The target is a ciliary neurotrophic factor receptor subunit alpha-like protein from ray-finned fish (Actinopteri).

Target sequence: MLCARVQYERMGSDVTMQCGALEADASVTWKVNGTDVRAQRVEKGPLLTLMEVDLSSNGLYSCFQNPNGERRDQINLRVGSE

Starting antibody Fv, numbered sequentially along each chain: VH: QVQLQESGPGLVAPSQSLSITCTVSGFSLTSYRVNWVRQPPGKGLEWLGMIYPDGRTAYNSALKSRLSISKDNSKSQVFLKMNSLHTDDTARYYCARDEITTMDYWGQGTTVTVSS VL: DIVLTQSPASLSASVGETVTITCRASGNINGYLAWYQQKQGKSPQLLVYYASYRADGVPSRFSGSGSGTQYSLKINSLQPDDFGSYYCQHYSVPRTFGGGTKLEIK

A model of the two together, with the target as the first chain:
Amino acid sequence: MLCARVQYERMGSDVTMQCGALEADASVTWKVNGTDVRAQRVEKGPLLTLMEVDLSSNGLYSCFQNPNGERRDQINLRVGSE
Amino acid sequence: QVQLQESGPGLVAPSQSLSITCTVSGFSLTSYRVNWVRQPPGKGLEWLGMIYPDGRTAYNSALKSRLSISKDNSKSQVFLKMNSLHTDDTARYYCARDEITTMDYWGQGTTVTVSS
Amino acid sequence: DIVLTQSPASLSASVGETVTITCRASGNINGYLAWYQQKQGKSPQLLVYYASYRADGVPSRFSGSGSGTQYSLKINSLQPDDFGSYYCQHYSVPRTFGGGTKLEIK
Repeated sequence: MLCARVQYERMGSDVTMQCGALEADASVTWKVNGTDVRAQRVEKGPLLTLMEVDLSSNGLYSCFQNPNGERRDQINLRVGSE
Repeated sequence: QVQLQESGPGLVAPSQSLSITCTVSGFSLTSYRVNWVRQPPGKGLEWLGMIYPDGRTAYNSALKSRLSISKDNSKSQVFLKMNSLHTDDTARYYCARDEITTMDYWGQGTTVTVSS
Repeated sequence: DIVLTQSPASLSASVGETVTITCRASGNINGYLAWYQQKQGKSPQLLVYYASYRADGVPSRFSGSGSGTQYSLKINSLQPDDFGSYYCQHYSVPRTFGGGTKLEIK
């Protein structure tokens, strides 16, 4: 069983996740819990930013290098309720 | 094309209130946050606060009791109000669009002098 | 609230030199740091976001680095147009700017 690295963030914050281990200038596709990332996301290169996260933002985020679809990183996002 | 322009009173007396209008074009206030930043003469930048697409606000903790940010989406205008002015509030005031939590487009700023 | 301490407050350098400006945070800011350039009499312009990513149109001689509480902006091969003030900013809420670094021609 593989464990993703965990990223802790505060509820209501803007959260940036960085896809690691990419080839130079590669584009990525991000998926949450095995599906595409939901609305209110912004992607720039290897970065995924979620605006104003809440508890529904919790999940397992994976990035896949285009065009071959190889998974390069995986992050378990944990948003605190404060 | 994205533009922001500040309009303010220029000169204001101490203890009075400051009102500045930021007029935007090239983007919708329902899609982007807008920040307010000031810069006293010869000094650094100070973040004042921001307004979200849905109208919520966040403020600099030290100034929160004196600040109010509001907007009119239909007029493409953001408003900054600051009460109980001091001479230390003399500065150039900027509004800036928020892209991905950073400020990518800035107005040219408007100078406000607080003097008797 | 996070306090950002920039060093140095001012710096003199010649065209062609390489300079480094530092920004230290009072607590871990997890890479949520931007750098802005402000030329005399102009509005600030974004150079770097998320510690190390250049904004569109920014020359590759500008590079940001750092993590945790320690961050830096490096400018290789200074050009005449690079003189001005530089500010770091963390962009959590509430947001704050560093005190600035004035880069002057020697």

Every structure and effect described here comes from a computed prediction, and none has been measured.

The first trial combines heavy-chain R33F with light-chain Y50S, and the predicted complex appears far less stable than the starting design. In the starting design, R33 in CDR-H1 forms a salt bridge with target D14, while Y50 in CDR-L2 rests against target T16 and L47. Phenylalanine has no charge to offer and serine has little surface, so either could explain why the variant finds no reliable binding position.

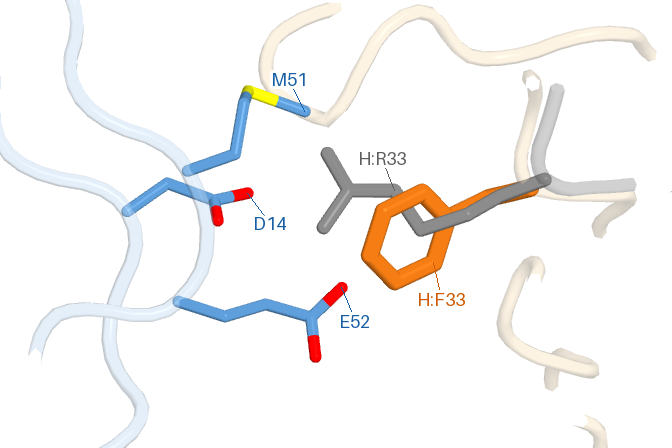
Heavy-chain R33F is overlaid on the earlier pose near target D14, M51 and E52, with the old side chain gray, the new one orange and target residues blue. Only one of the repeated predictions is pictured each time, with dashes for its possible hydrogen bonds; the description keeps to bonds found in a majority of the models.

With heavy-chain I100T and light-chain Y49W, predicted affinity stays about where it was. At position 100 in CDR-H3, isoleucine lies against target V42 and K44, and the smaller threonine keeps only V42. Tryptophan at framework position 49 covers target K44 and L47 as tyrosine does. Both sites seem to allow some variation, but the starting design remains the current lead.

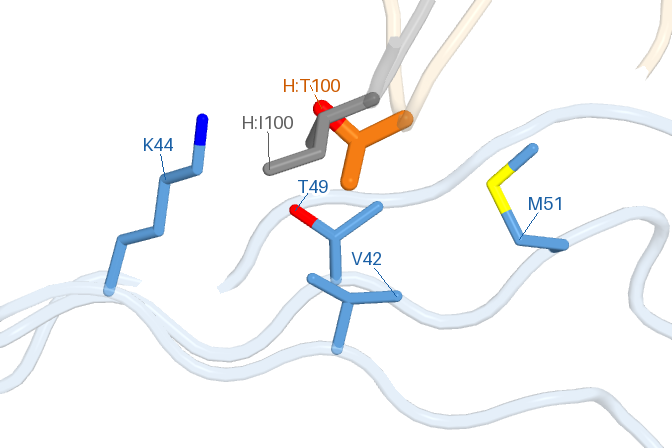
Heavy-chain I100T is shown with target V42, K44, T49 and M51.

When you put heavy-chain I100M and light-chain Y50F into the binder, predicted affinity roughly holds. Methionine preserves the contacts with target V42 and K44, phenylalanine preserves those with T16 and L47, and heavy-chain T101 picks up target M51. The Y50 hydroxyl therefore looks dispensable as long as the ring stays. Neither substitution is kept.

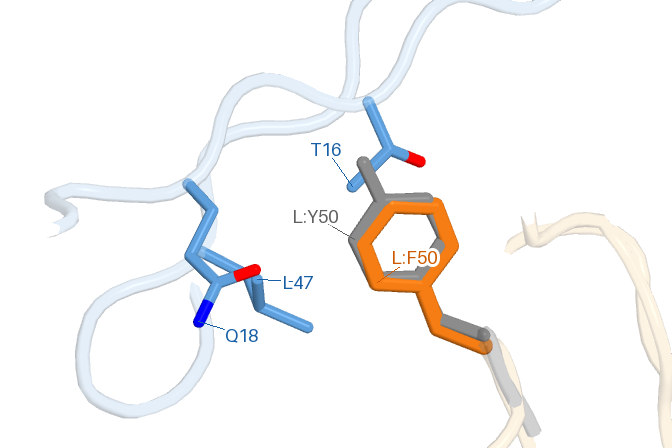
Light-chain Y50F is shown with target T16, Q18 and L47.

Predicted engagement of the target wanes sharply in the variant with heavy-chain E99D and light-chain Y32R. E99 has no consistent target contact, but Y32 in CDR-L1 hydrogen bonds to target E9 and the backbone of T16, and also nestles against T16. Arginine might seem a good partner for E9, yet no dependable pose emerges. Losing tyrosine's fit is the likelier cause, though E99D could also disturb CDR-H3.

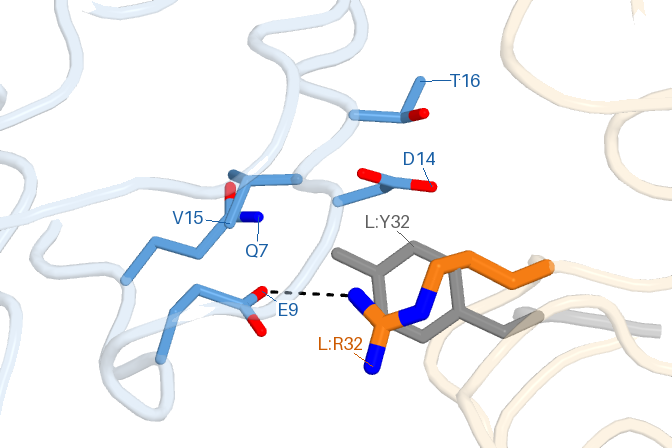
Light-chain Y32R is shown with target Q7, E9, D14, V15 and T16.

The binder carrying heavy-chain I100T and D104A is predicted to outperform the current lead, and takes its place. T100 keeps target V42 and trades K44 for T49, while light-chain Y49 loosens its hold on K44. Position 104 has no regular target contact before or after. Since I100T made little difference alongside Y49W, D104A may help indirectly by reshaping CDR-H3, but neither substitution is tested alone.

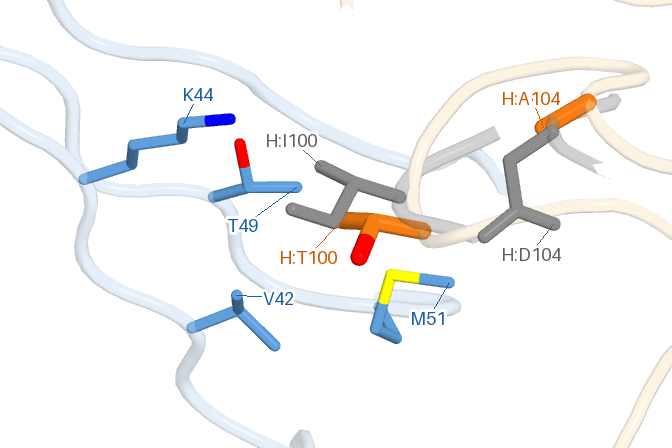
Heavy-chain I100T and D104A are shown with target V42, K44, T49 and M51.

Carrying heavy-chain R33K and R56K, the modelled complex appears less stable than the current lead. K33 still pairs with target D14, but K56 in CDR-H2 loses arginine's salt bridge to target E52. Heavy-chain D98 also ends up near D14, bringing like charges together. Charge alone seems insufficient, perhaps because lysine lacks arginine's reach and its broad hydrogen-bonding tip.

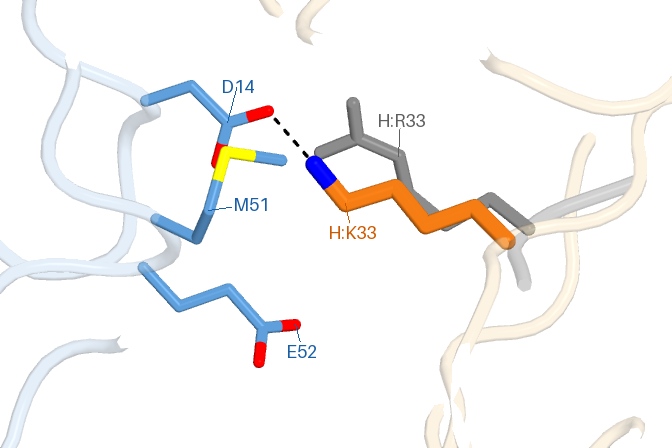
Heavy-chain R33K is shown with target D14, M51 and E52.

With heavy-chain R33Y and light-chain Y32N, predicted affinity falls steeply. The model cannot place this variant with any certainty. Tyrosine cannot replace the salt bridge to target D14, and asparagine is probably too short to span target E9 and T16 as Y32 does. The damage cannot be divided between them.

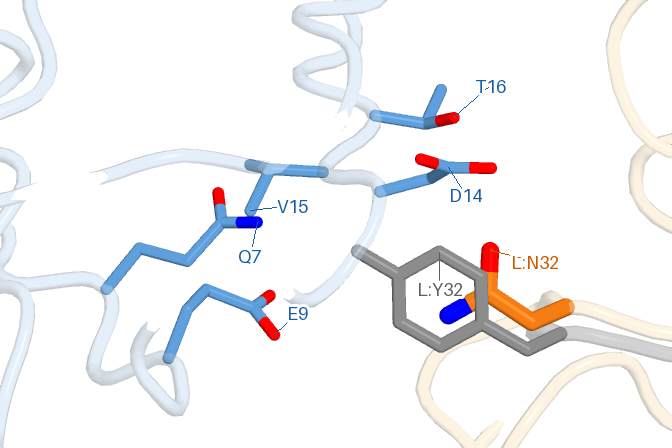
Light-chain Y32N is overlaid on the earlier pose near target Q7, E9, D14, V15 and T16.

When you put Y49L and Y53V into the light chain, predicted affinity drops. Y53 in CDR-L2 spreads across target A24, P46 and L47, whereas valine reaches only L47. Leucine at 49 grazes L47 and gives up tyrosine's faint contact with K44. Heavy-chain S31, Y32 and T100 now meet target R41 while T100 leaves V42, which apparently does not make up for the lost aromatic surface.

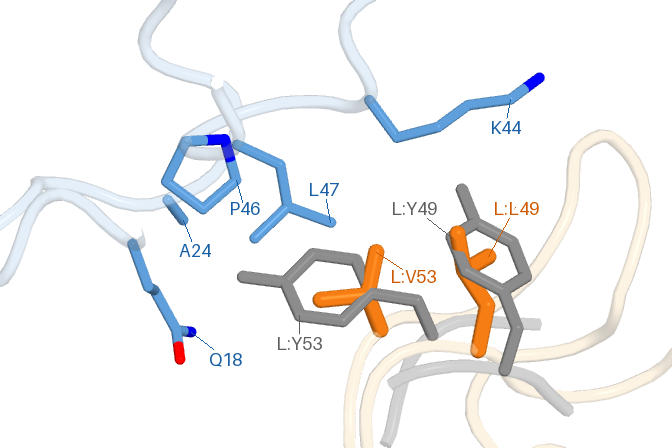
Light-chain Y53V and Y49L are shown with target Q18, A24, K44, P46 and L47.

Predicted engagement intensifies in the variant with heavy-chain T102L and light-chain Y53F, which becomes the current lead. F53 retains target A24, P46 and L47 and adds contact with Q18. A plain ring plausibly suits this largely nonpolar patch. Position 102 makes no lasting target contact as either residue, but an indirect contribution from leucine remains possible.

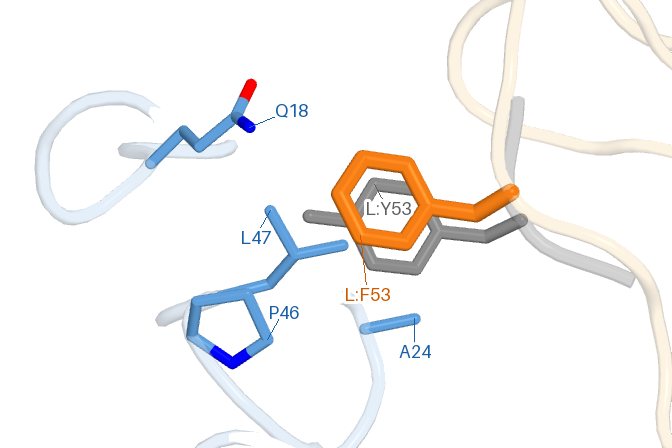
Light-chain Y53F is shown with target Q18, A24, P46 and L47.

The binder carrying heavy-chain T100A and light-chain Y32F is predicted to underperform the current lead by a wide margin. It has no convincing docked position. Alanine strips away most of the side chain that meets target V42 and T49, and phenylalanine removes the hydroxyl available for bonding to target E9 and the T16 backbone. A ring alone may not be enough at light-chain 32, although T100A clouds that reading.

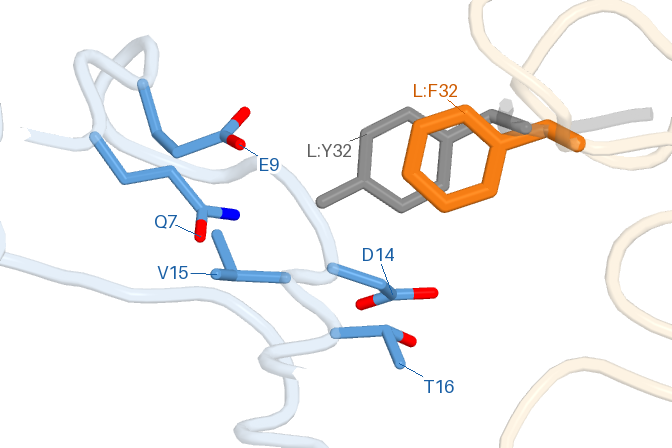
Light-chain Y32F is shown with target Q7, E9, D14, V15 and T16.

Carrying light-chain F53E alone, the modelled complex appears far less stable than the current lead. The ring that covers target Q18, A24, P46 and L47 gives way to a carboxylate, and the pose becomes uncertain. This substitution is solely responsible, probably because it both removes nonpolar contact and puts a charge against a greasy surface.

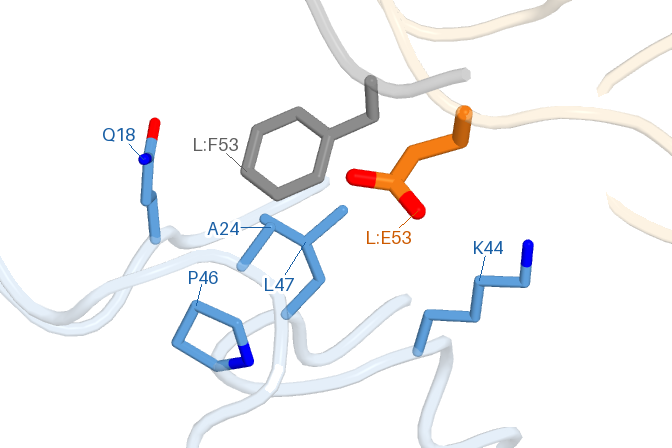
Light-chain F53E is shown with target Q18, A24, K44, P46 and L47.

With heavy-chain Y52R and light-chain Y50T, predicted affinity falls a long way. Y52 in CDR-H2 leans on target E52, and arginine turns that contact into a salt bridge. Heavy-chain R33 also reaches E52, and light-chain Y32 gains a hydrogen bond to target Q7. However, T50 only skims target T16 and L47, and heavy-chain T101 loses target M51. The new polar contacts seem a poor exchange for close packing.

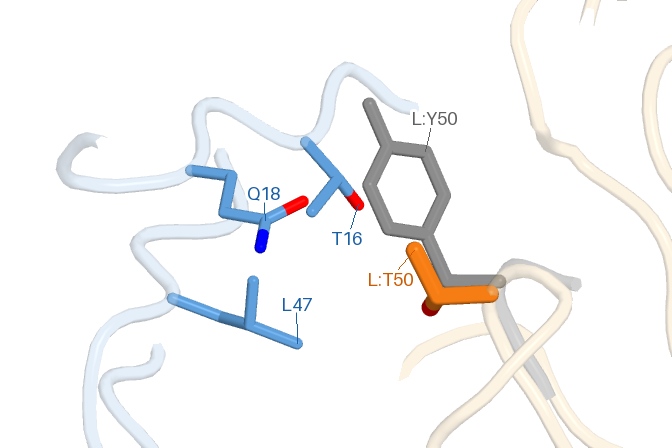
Light-chain Y50T is shown with target T16, Q18 and L47.

When you put heavy-chain T101E and light-chain S92P into the binder, predicted affinity plunges. T101 sits against target D14 and M51, so glutamate would bring a negative charge next to another. S92 in CDR-L3 has no persistent target contact, but proline could distort its loop. Either effect might account for the lack of a trustworthy pose.

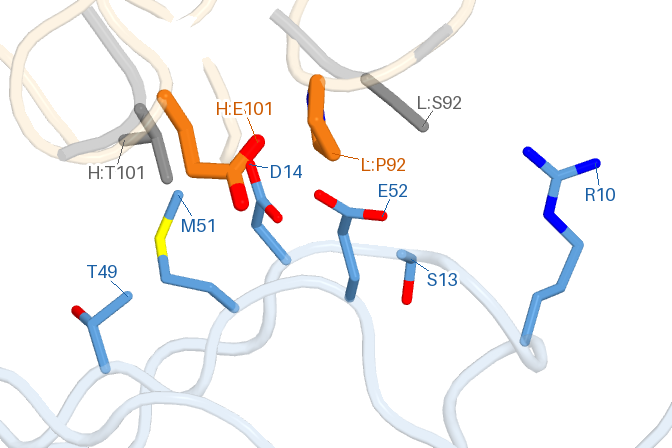
Heavy-chain T101E and light-chain S92P are overlaid on the earlier pose near target R10, S13, D14, T49, M51 and E52.

Predicted engagement strengthens in the light-chain G31K variant, making it the current lead. Glycine has no settled contact with the target, and lysine just brushes target Q18. The gain belongs to this substitution, but so slight a contact hardly explains it. Replacing a flexible glycine may steady CDR-L1 next to Y32.

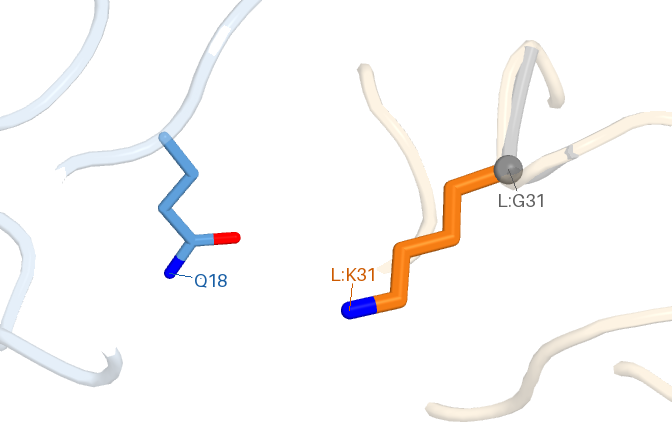
Light-chain G31K is shown with target Q18.

The binder carrying light-chain Y49N is predicted to bind less well than the current lead. Tyrosine sits at the very edge of target K44 and L47, and asparagine keeps only a faint touch on L47. With tryptophan tolerated earlier and leucine part of a weaker variant, a large ring seems useful here, perhaps as support for neighboring CDR-L2.

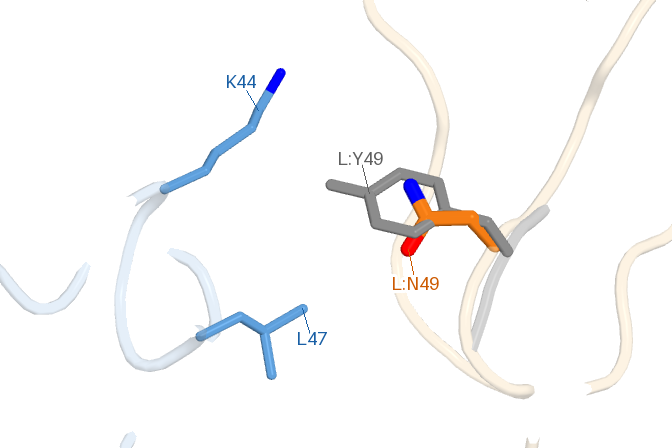
Light-chain Y49N is shown with target K44 and L47.

Carrying light-chain F53Y and V93I, the modelled complex appears less stable than the current lead. Tyrosine still covers target A24, P46 and L47, but meets Q18 through a hydrogen bond in place of phenylalanine's packing. Position 93 in CDR-L3 only grazes target R10 with either side chain. This fits a preference for phenylalanine at 53, although V93I may share the cost.

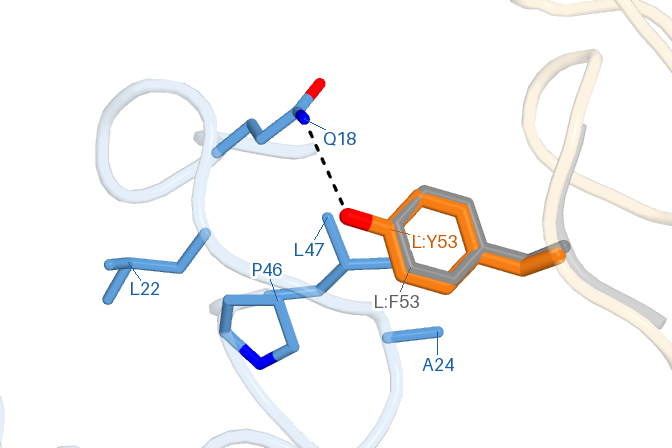
Light-chain F53Y is shown with target Q18, L22, A24, P46 and L47.

With heavy-chain R33N and T100L, predicted affinity falls sharply. In the current lead, R33 bridges target D14 and E52, and T100 lies against V42, T49 and M51. The variant docks differently, with N33 just reaching target E70 and L100 against L2, R71, D73 and Q74. Those contacts belong to another site and say little about how leucine would fit the original one.

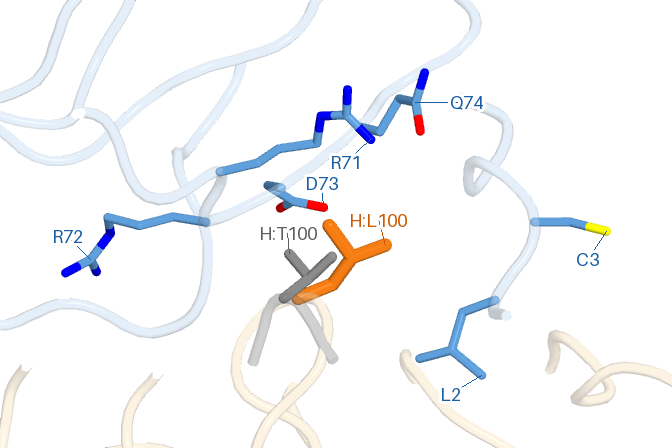
Heavy-chain T100L is shown near target L2, C3, R71, R72, D73 and Q74, with the earlier binder overlaid on the variant's pose.

When you put heavy-chain R33N and light-chain Y50F into the binder, predicted affinity drops steeply. The pose shifts again: N33 hydrogen bonds to target E70 in place of arginine's bridges to D14 and E52, and F50 leaves target T16 and L47 for R5. Because Y50F was tolerated earlier and both R33N variants move, losing the arginine is the likely cause.

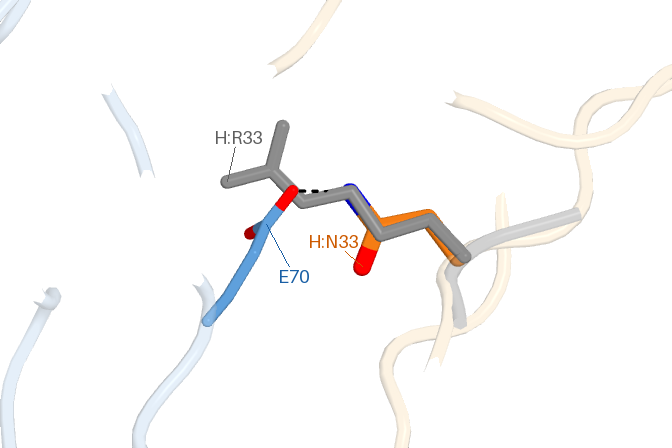
Heavy-chain R33N is shown near target E70, with the earlier binder overlaid on the variant's pose.

The best design overall carries heavy-chain I100T, T102L and D104A with light-chain G31K and Y53F. It is predicted to bind far better than the starting design, with a confidently modelled interface.

Final sequence: VH: QVQLQESGPGLVAPSQSLSITCTVSGFSLTSYRVNWVRQPPGKGLEWLGMIYPDGRTAYNSALKSRLSISKDNSKSQVFLKMNSLHTDDTARYYCARDETTLMAYWGQGTTVTVSS VL: DIVLTQSPASLSASVGETVTITCRASGNINKYLAWYQQKQGKSPQLLVYYASFRADGVPSRFSGSGSGTQYSLKINSLQPDDFGSYYCQHYSVPRTFGGGTKLEIK

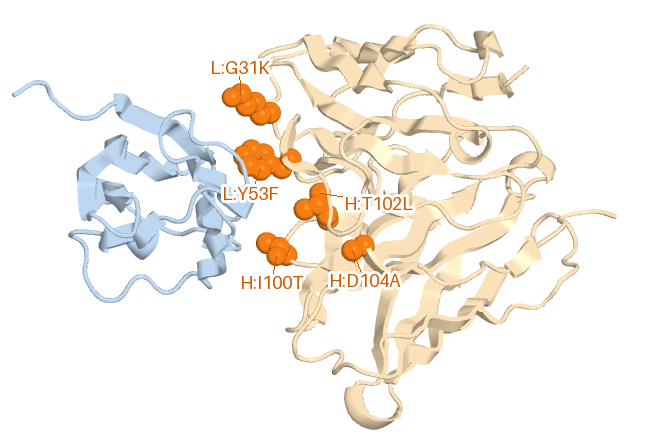
The final complex is shown with the target pale blue, the binder pale orange and the side chains that differ from the start as orange spheres.

Against this target, the predictions favor a binder that answers the acidic D14 and E52 with heavy-chain arginines at 33 and 56, supported by heavy-chain Y52. Small threonines at heavy-chain 100 and 101 suit the strand surface around target V42, T49, M51 and D14, though position 100 also accommodates isoleucine or methionine. Heavy-chain L102 and A104 accompany predicted gains without a clear contact to explain them.

On the light chain, the predictions favor rings: tyrosine at 32 to hydrogen bond with target E9 and the T16 backbone, tyrosine or phenylalanine at 50 over T16 and L47, phenylalanine at 53 over Q18, A24, P46 and L47, and a large aromatic at 49. Lysine is preferred to glycine at light-chain 31, and light-chain D56 forms a salt bridge with target K44.

The predictions argue against shrinking those rings, replacing heavy-chain R33, or putting an acid at light-chain 53 or, less certainly, beside target D14. They also warn against trading a well-fitted aromatic for an extra polar contact.